Substitutions in a nanobody against an Imm45 family immunity protein

The target is an Imm45 family immunity protein from Bacteroidaceae.

Target sequence: MAKNQKHRIRLLDYKGETIHRGVIIQYEDVYTKTLWHLLVCEPENKIETLGCLLINISGYYAGCVEYVLPEESCSLECKYGIRTNWLISNWDKLMFNPQYKCPIQSVWLIDNGIGL

Starting nanobody, numbered sequentially along the chain: QVQLVESGGGVVQPGRSLRLSCAASGSLSNLREMGWYRQAPGKQRELVASIANPGGYTNYADSVKGRFTISRDNSKNTMYLQMNSLKPEDTAVYYCYAAVNAYSPELVFYKEYYWGQGTQVTVSS

Backbone model:
């Protein structure tokens, strides 16, 4: 019987142009060691000026929309994904504050192969 | 847009108690949570406790569970940290923070953090 497997790759090692909907962005708050999990969700199609939503799927805030990304983040290959280079270039602005150190080097992408 | 002022720090003997206060002012309608971090000399800053808005869900570092209690008085926009059974290891500068939901043309929807200037707590005999 095949086992459920998590496939993860560091954001900085990922070579694809697009982070597709269904991918989980995992990162760690350096201070608390708490792992955060944000599900990449396709944009609200009624508002063409918006990119993907990032929804928290772990902890107390599971189910919350944490971020709504701008149109500039949209993949050139597929409107249902985040441009990889956009996320890399904007990670510090999006996720960073002076007291929570969530460095881009510690960000992982988890393949949508999760067997929930 | 959010201003935080801590008070209640001081020097106490081991086993004693202190209560820290964090008065919040400014634009609080989008408040997501408030909490306390601390930083001891030569150590990294660590989360002590947090309290969610509006649900009041609390979270504590393992090192303070059972000894510290976070609470909030919404009528005064003030958060408290009751610190009982203080130990020398609790010696640190304690920082109040607030996380708010924010909107901008560049990021659309995201989180902003605001911090107080810190208050010193020293536990020594």
């Amino acid at each position: 019987m095949a086992k459920n497997q998590k496939h993860r790759i560091r954001l900085l090692d990922y070579k694809g142009e697009t982070i597709h909907r269904g991918v989980i962005i995992q990162y760690e708050d350096v201070y608390t060691k708490t792992l955060w999990h944000l599900l990449v969700c396709e944009p609200e199609n009624k508002i063409e000026t918006l990119g993907c939503l990032l929804i928290n799927i772990s902890g107390y805030y599971a189910g919350c929309v944490e971020y709504v990304l701008p149109e500039e983040s949209c993949s050139l290959e597929c409107k249902y994904g985040i441009r990889t280079n956009w996320l890399i270039s904007n990670w510090d602005k999006l996720m960073f504050n002076p007291q929570y150190k969530c460095p881009i080097q510690s960000v992982w992408l988890i393949d949508n192969g999760i067997g929930l | 847009q959010v201003q935080l002022v801590e008070s209640g720090g001081g020097v106490v003997q081991p086993g004693r108690s202190l209560r820290l206060s964090c008065a919040a002012s400014g634009s609080l309608s989008n408040l997501r949570e408030m909490g306390w971090y601390r930083q001891a000399p030569g150590k990294q800053r660590e989360l002590v406790a947090s309290i969610a808005n509006p649900g009041g869900y609390t979270n504590y570092a393992d090192s303070v569970k059972g000894r510290f209690t976070i609470s909030r008085d919404n009528s005064k926009n003030t958060m408290y940290l009751q610190m009982n059974s203080l130990k020398p290891e609790d010696t640190a500068v304690y920082y109040c923070y607030a996380a708010v939901n924010a909107y901008s043309p560049e990021l659309v929807f995201y989180k902003e953090y605001y911090w107080g200037q810190g208050t010193q707590v020293t536990v020594s005999s």

All structures and outcomes here come from a prediction model rather than from measurement, and real binding may differ.

1. Is the R32L/E106I mutant predicted to be a better binder than the starting nanobody, our first template? Result: No, a far poorer one, with no reliable placement on the target. In the template, R32 of CDR1 lies against target Y61 and forms a salt bridge with target E66, while E106 of CDR3 only grazes the target. Losing the bridge is a plausible cause, but the substitutions are not tested separately.

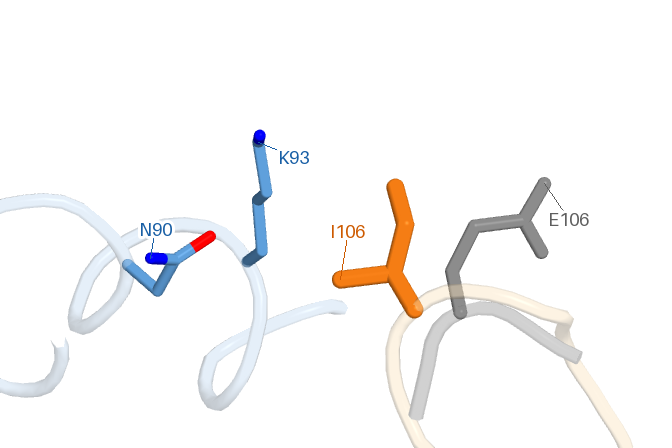
E106I near target N90 and K93, with the old side chain gray, the new one orange and target residues blue. Only one of the repeated predictions is pictured each time, with dashes for its possible hydrogen bonds; some don't hold up in repeat predictions, and the text doesn't count them.

2. Does F109L, in CDR3, do anything to predicted binding? Result: Not really, it is neutral, and the template stays. F109 rests on target strand residues E66, Y67 and V68 and makes a backbone hydrogen bond with V68. Leucine keeps that bond and the contacts with Y67 and V68, so an aromatic ring appears unnecessary.

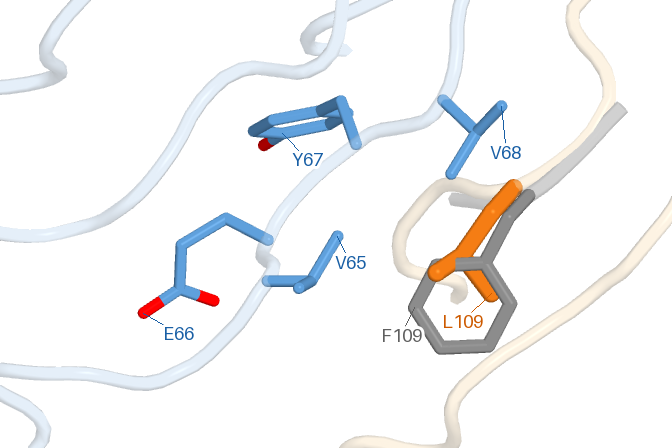
F109L beside target V65, E66, Y67 and V68.

3. Is modelled binding enhanced by A52Q with F109R? Result: No, it is greatly diminished, and the model cannot settle on a complex. A52 of CDR2 sits against target Y60, where glutamine may be too large. Arginine at 109 brings charge to a largely nonpolar contact. Either could be responsible.

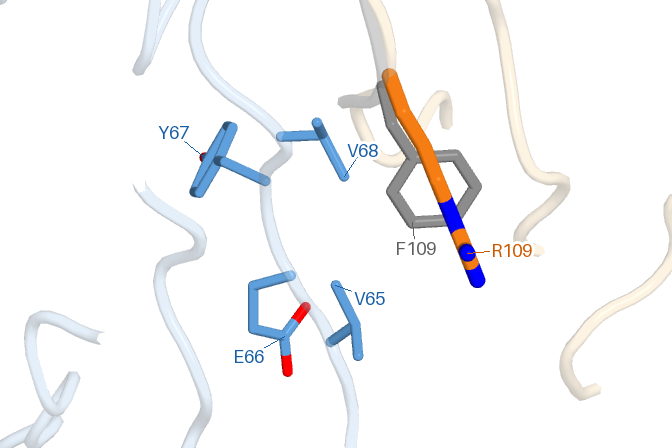
F109R with target residues V65 to V68.

4. Is the L107G/F109L mutant expected to bind better than the template? Result: Yes, and it becomes the new template. L107 of CDR3 leans on target K93 and L94, whereas glycine only brushes target L50 and V68. L109 now spans target V65 to V68, and framework residues R45, E46 and L47 gain contacts with target Y31. Since F109L alone is neutral, the gain probably comes from L107G or the combination, perhaps because glycine lets the loop settle differently.

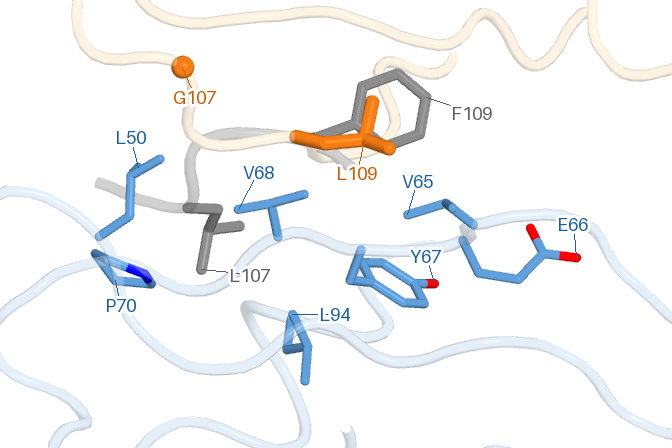
F109L and L107G among target L50, V65 to V68, P70 and L94.

5. Does R32A with L109G change predicted binding? Result: Yes, it weakens it severely, leaving no dependable binding position. Alanine cannot form R32's salt bridge with target E66, and glycine has no side chain to cover target V65 to V68. Both losses could matter.

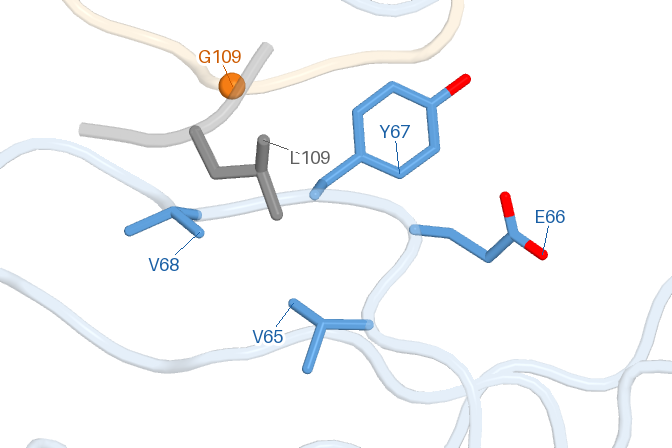
L109G next to target V65 to V68.

6. Is computed binding enhanced by Y57N, in CDR2? Result: No, it is essentially unaltered, and the substitution is not kept. Asparagine touches target Y60 just as tyrosine does, so the ring seems dispensable. Elsewhere, backbone hydrogen bonds to target Y31 and Y60 disappear at no evident cost.

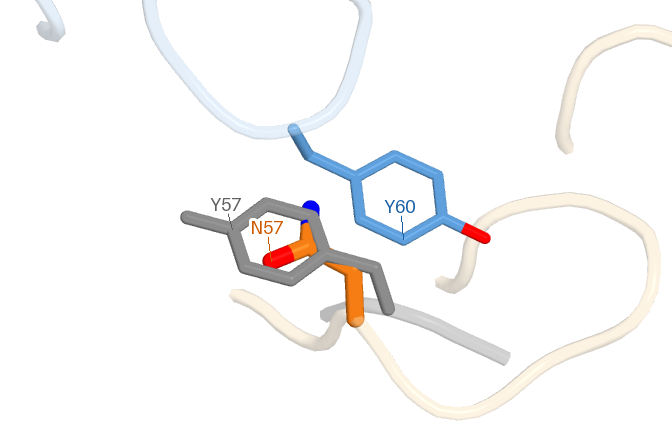
Y57N beside target Y60.

7. Is the L109W/K111L mutant a better binder in the prediction? Result: No, it is far poorer and cannot be placed with confidence. K111 of CDR3 holds target E66 through a salt bridge and a hydrogen bond to its backbone, and a leucine side chain can supply neither. Tryptophan may also be too bulky at 109.

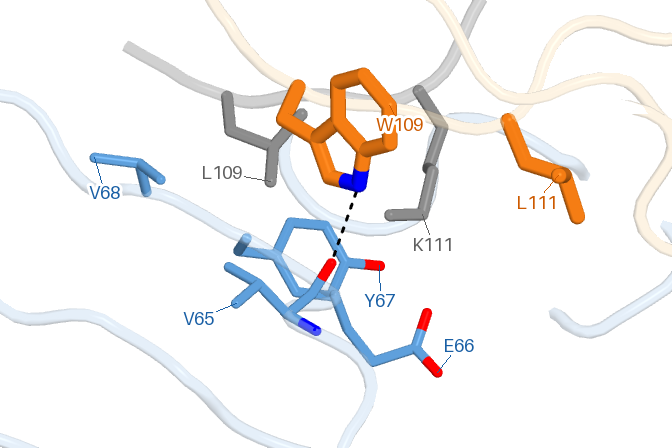
L109W and K111L with target V65 to V68.

8. Does G55L with Y113E affect modelled binding? Result: Yes, it weakens it sharply, and no trustworthy complex emerges. G55 of CDR2 only skims target Y60, while Y113 of CDR3 rests against target N97. Leucine may strain the loop, or glutamate may be a poor replacement for the ring; this mutant cannot tell us which.

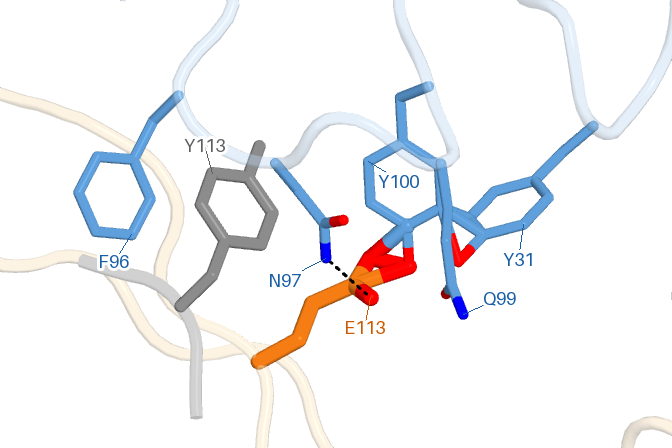
Y113E near target Y31, F96, N97, Q99 and Y100.

9. Is predicted binding enhanced by G55Y with L109F? Result: No, it is diminished. Phenylalanine keeps leucine's contacts, and tyrosine, like glycine, hardly reaches target Y60. The neighbouring binder residue P54 loses its backbone hydrogen bond to target Y60. That hints at a disturbed CDR2, although the same bond is lost harmlessly with Y57N, so the cause remains uncertain.

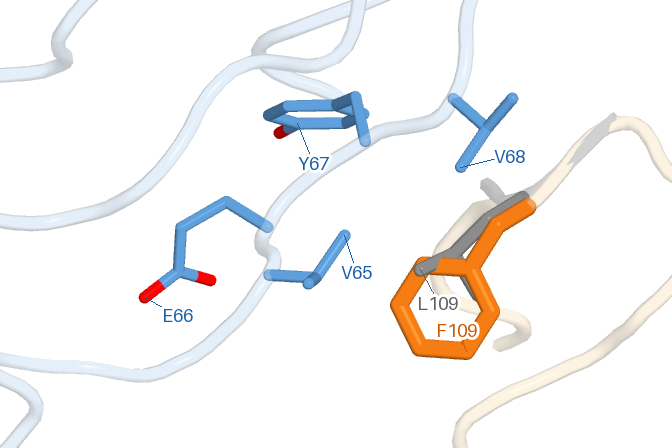
L109F against target V65 to V68.

10. Is the L109N mutant predicted to outperform the template? Result: No, it is a far poorer binder. Asparagine keeps the backbone bond with target V68 and adds a hydrogen bond to the backbone of target V65, but no longer packs against V65 or E66. Because it is close to leucine in size, the likely problem is polarity: the new bond apparently cannot make up for lost nonpolar contact.

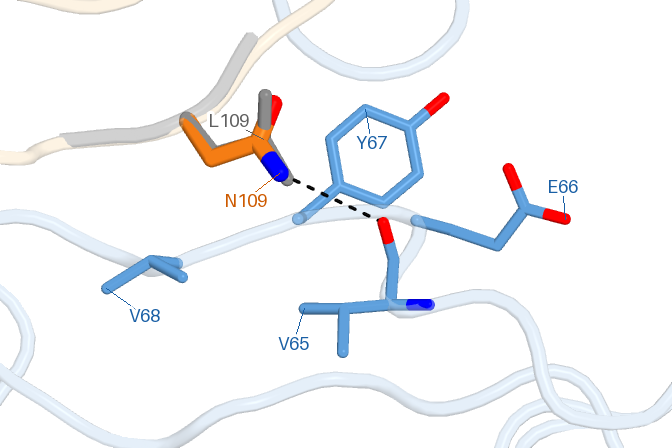
L109N alongside target V65 to V68.

11. Does N30G, in CDR1, do anything to computed binding? Result: Yes, it strengthens it, and this mutant becomes the template. Neither asparagine nor glycine makes lasting contact with the target, and binder E33 loses its hydrogen bond to target Y61. The contacts do not explain the gain, though glycine may allow a more favorable loop shape.

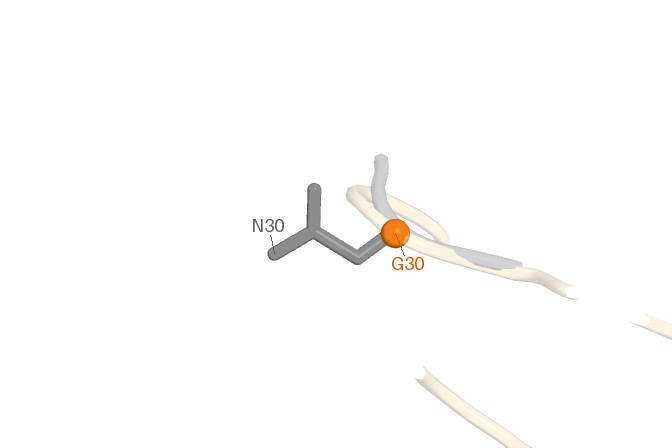
N30G, with no target residue close enough to be drawn.

12. Is modelled binding enhanced by Y110R, in CDR3? Result: No, it is diminished. Both side chains only graze target Y67, so the effect is probably indirect. Despite some gains elsewhere, framework A61 and D62 let go of target Y31, and binder Y113 leaves target N97.

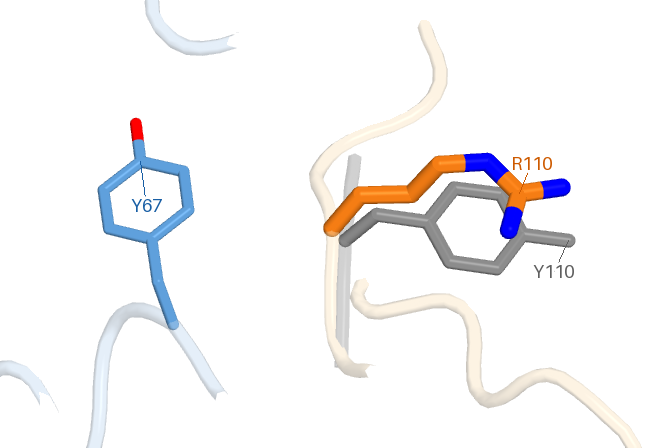
Y110R near target Y67.

13. Is the K111I mutant expected to be a better binder? Result: No, a far poorer one. Isoleucine still touches target Y67 but loses both the salt bridge with target E66 and the hydrogen bond to its backbone. This single substitution suggests that lysine's charged tip is important, which also fits the outcome of the mutant carrying K111L.

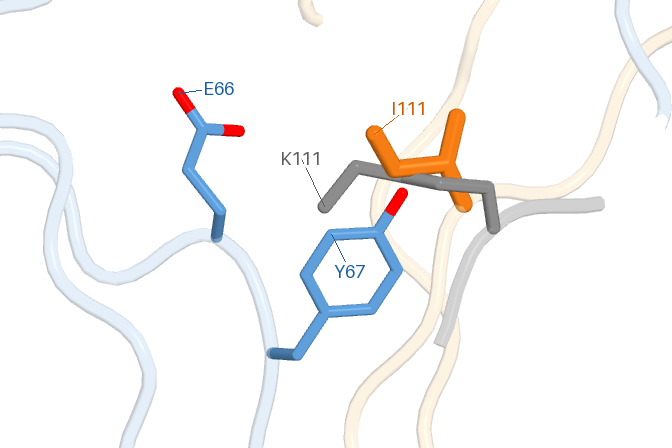
K111I beside target E66 and Y67.

14. Does E33Y with L109N alter predicted binding? Result: Yes, it weakens it drastically, and the nanobody finds no convincing position. E33 of CDR1 has only glancing contact with target Y61 and K101. L109N is very damaging by itself on the previous template, so little can be concluded about E33Y.

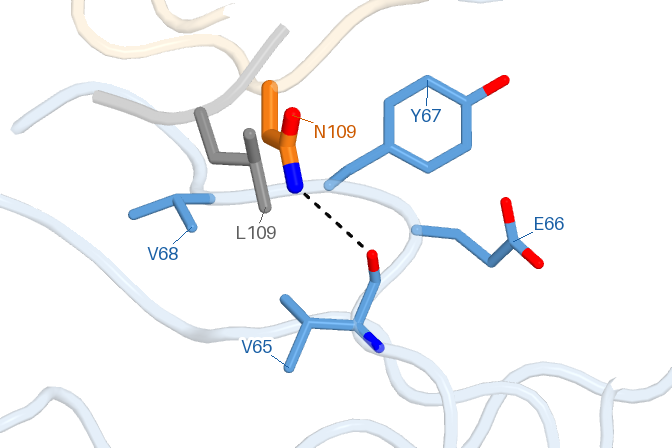
L109N with target V65, E66, Y67 and V68.

15. Is computed binding enhanced by Y57F with L109F? Result: No, it is greatly diminished. In this template Y57 touches target Y60 and Y61, while F57 reaches only Y60. F109 keeps leucine's contacts, but binder K111 slips off target Y67 and binder R45 off target Q99. Earlier mutants tolerate asparagine at 57 and phenylalanine at 109, so neither substitution is clearly to blame.

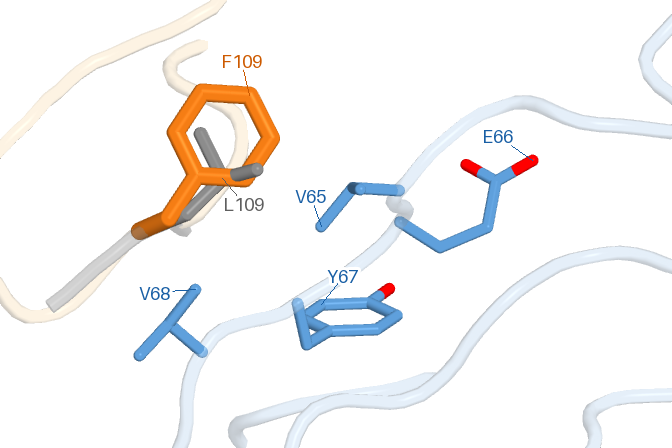
L109F next to target V65 to V68.

16. Is the L109Y mutant a better binder according to the model? Result: No, it is far poorer. Tyrosine preserves leucine's contacts with target V65 to V68, so these do not account for the drop. Its polar hydroxyl or greater length may shift the nanobody, since framework A61 and D62 lose their hold on target Y31.

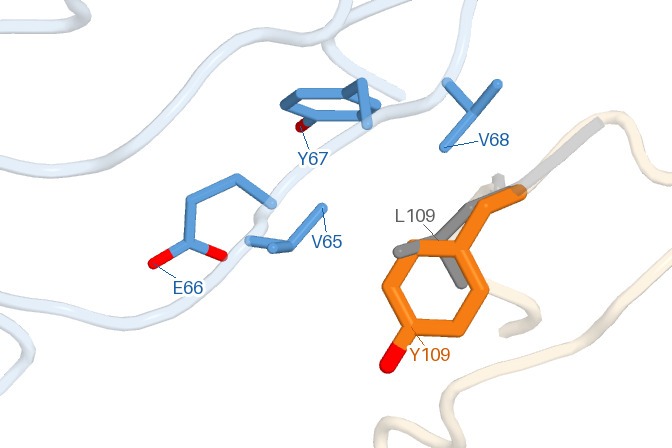
L109Y against target V65 to V68.

17. Does G107R with L109R have any effect on predicted binding? Result: Yes, it weakens it greatly, and no credible complex forms in the model. G107 lies near target L50 and V68, and L109 covers target V65 to V68. Long, charged side chains probably suit this largely nonpolar surface badly, though their separate effects are unknown.

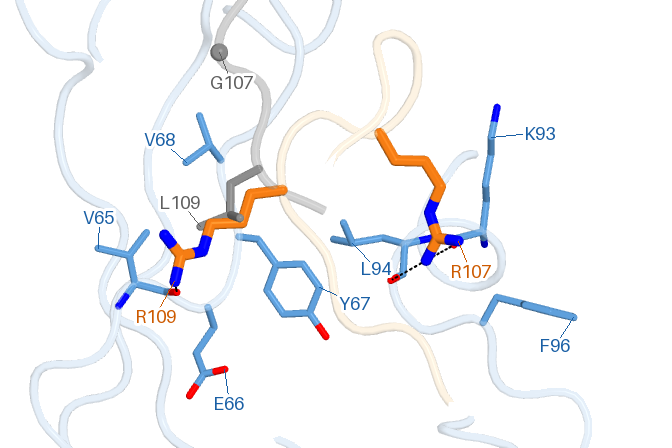
L109R and G107R near target V65 to V68, K93, L94 and F96.

The best design is the template from mutant 11, carrying N30G, L107G and F109L. It is predicted to bind far better than the starting nanobody, although confidence in its modelled interface is only moderate.

Final sequence: QVQLVESGGGVVQPGRSLRLSCAASGSLSGLREMGWYRQAPGKQRELVASIANPGGYTNYADSVKGRFTISRDNSKNTMYLQMNSLKPEDTAVYYCYAAVNAYSPEGVLYKEYYWGQGTQVTVSS

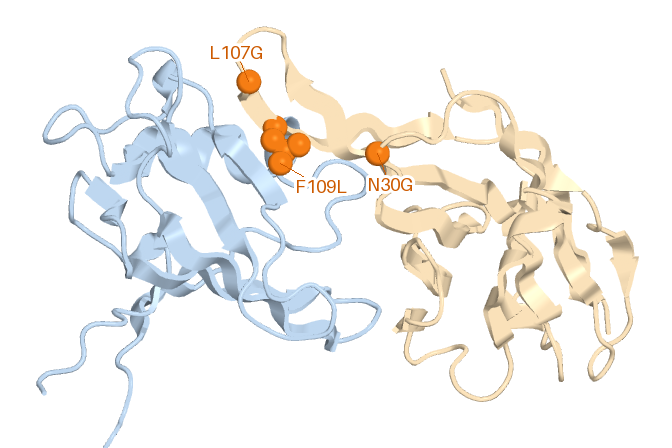
The whole final complex, with the target pale blue, the binder pale orange and the side chains that differ from the start as orange spheres.

The predictions favor a binder whose CDR3 runs along target V65 to V68, pairing its backbone with V68. Position 109 wants a nonpolar side chain of moderate size: leucine serves best overall, and phenylalanine matches it only in the starting background. Positive charge is favored beside target E66, supplied by K111 and probably R32, although R32 is only ever changed in pairs. Glycine is favored at 30 and, alongside L109, at 107.

Around this core, binder A52 and Y57 meet target Y60 and Y61, binder Y113 meets target N97, and the framework holds target Y31 and Q99. The predictions argue against asparagine or tyrosine at 109, a nonpolar residue at 111 and arginine at 110. Glycine, arginine or tryptophan at 109 and bulky residues at 55 also look unpromising, but that evidence comes only from paired substitutions.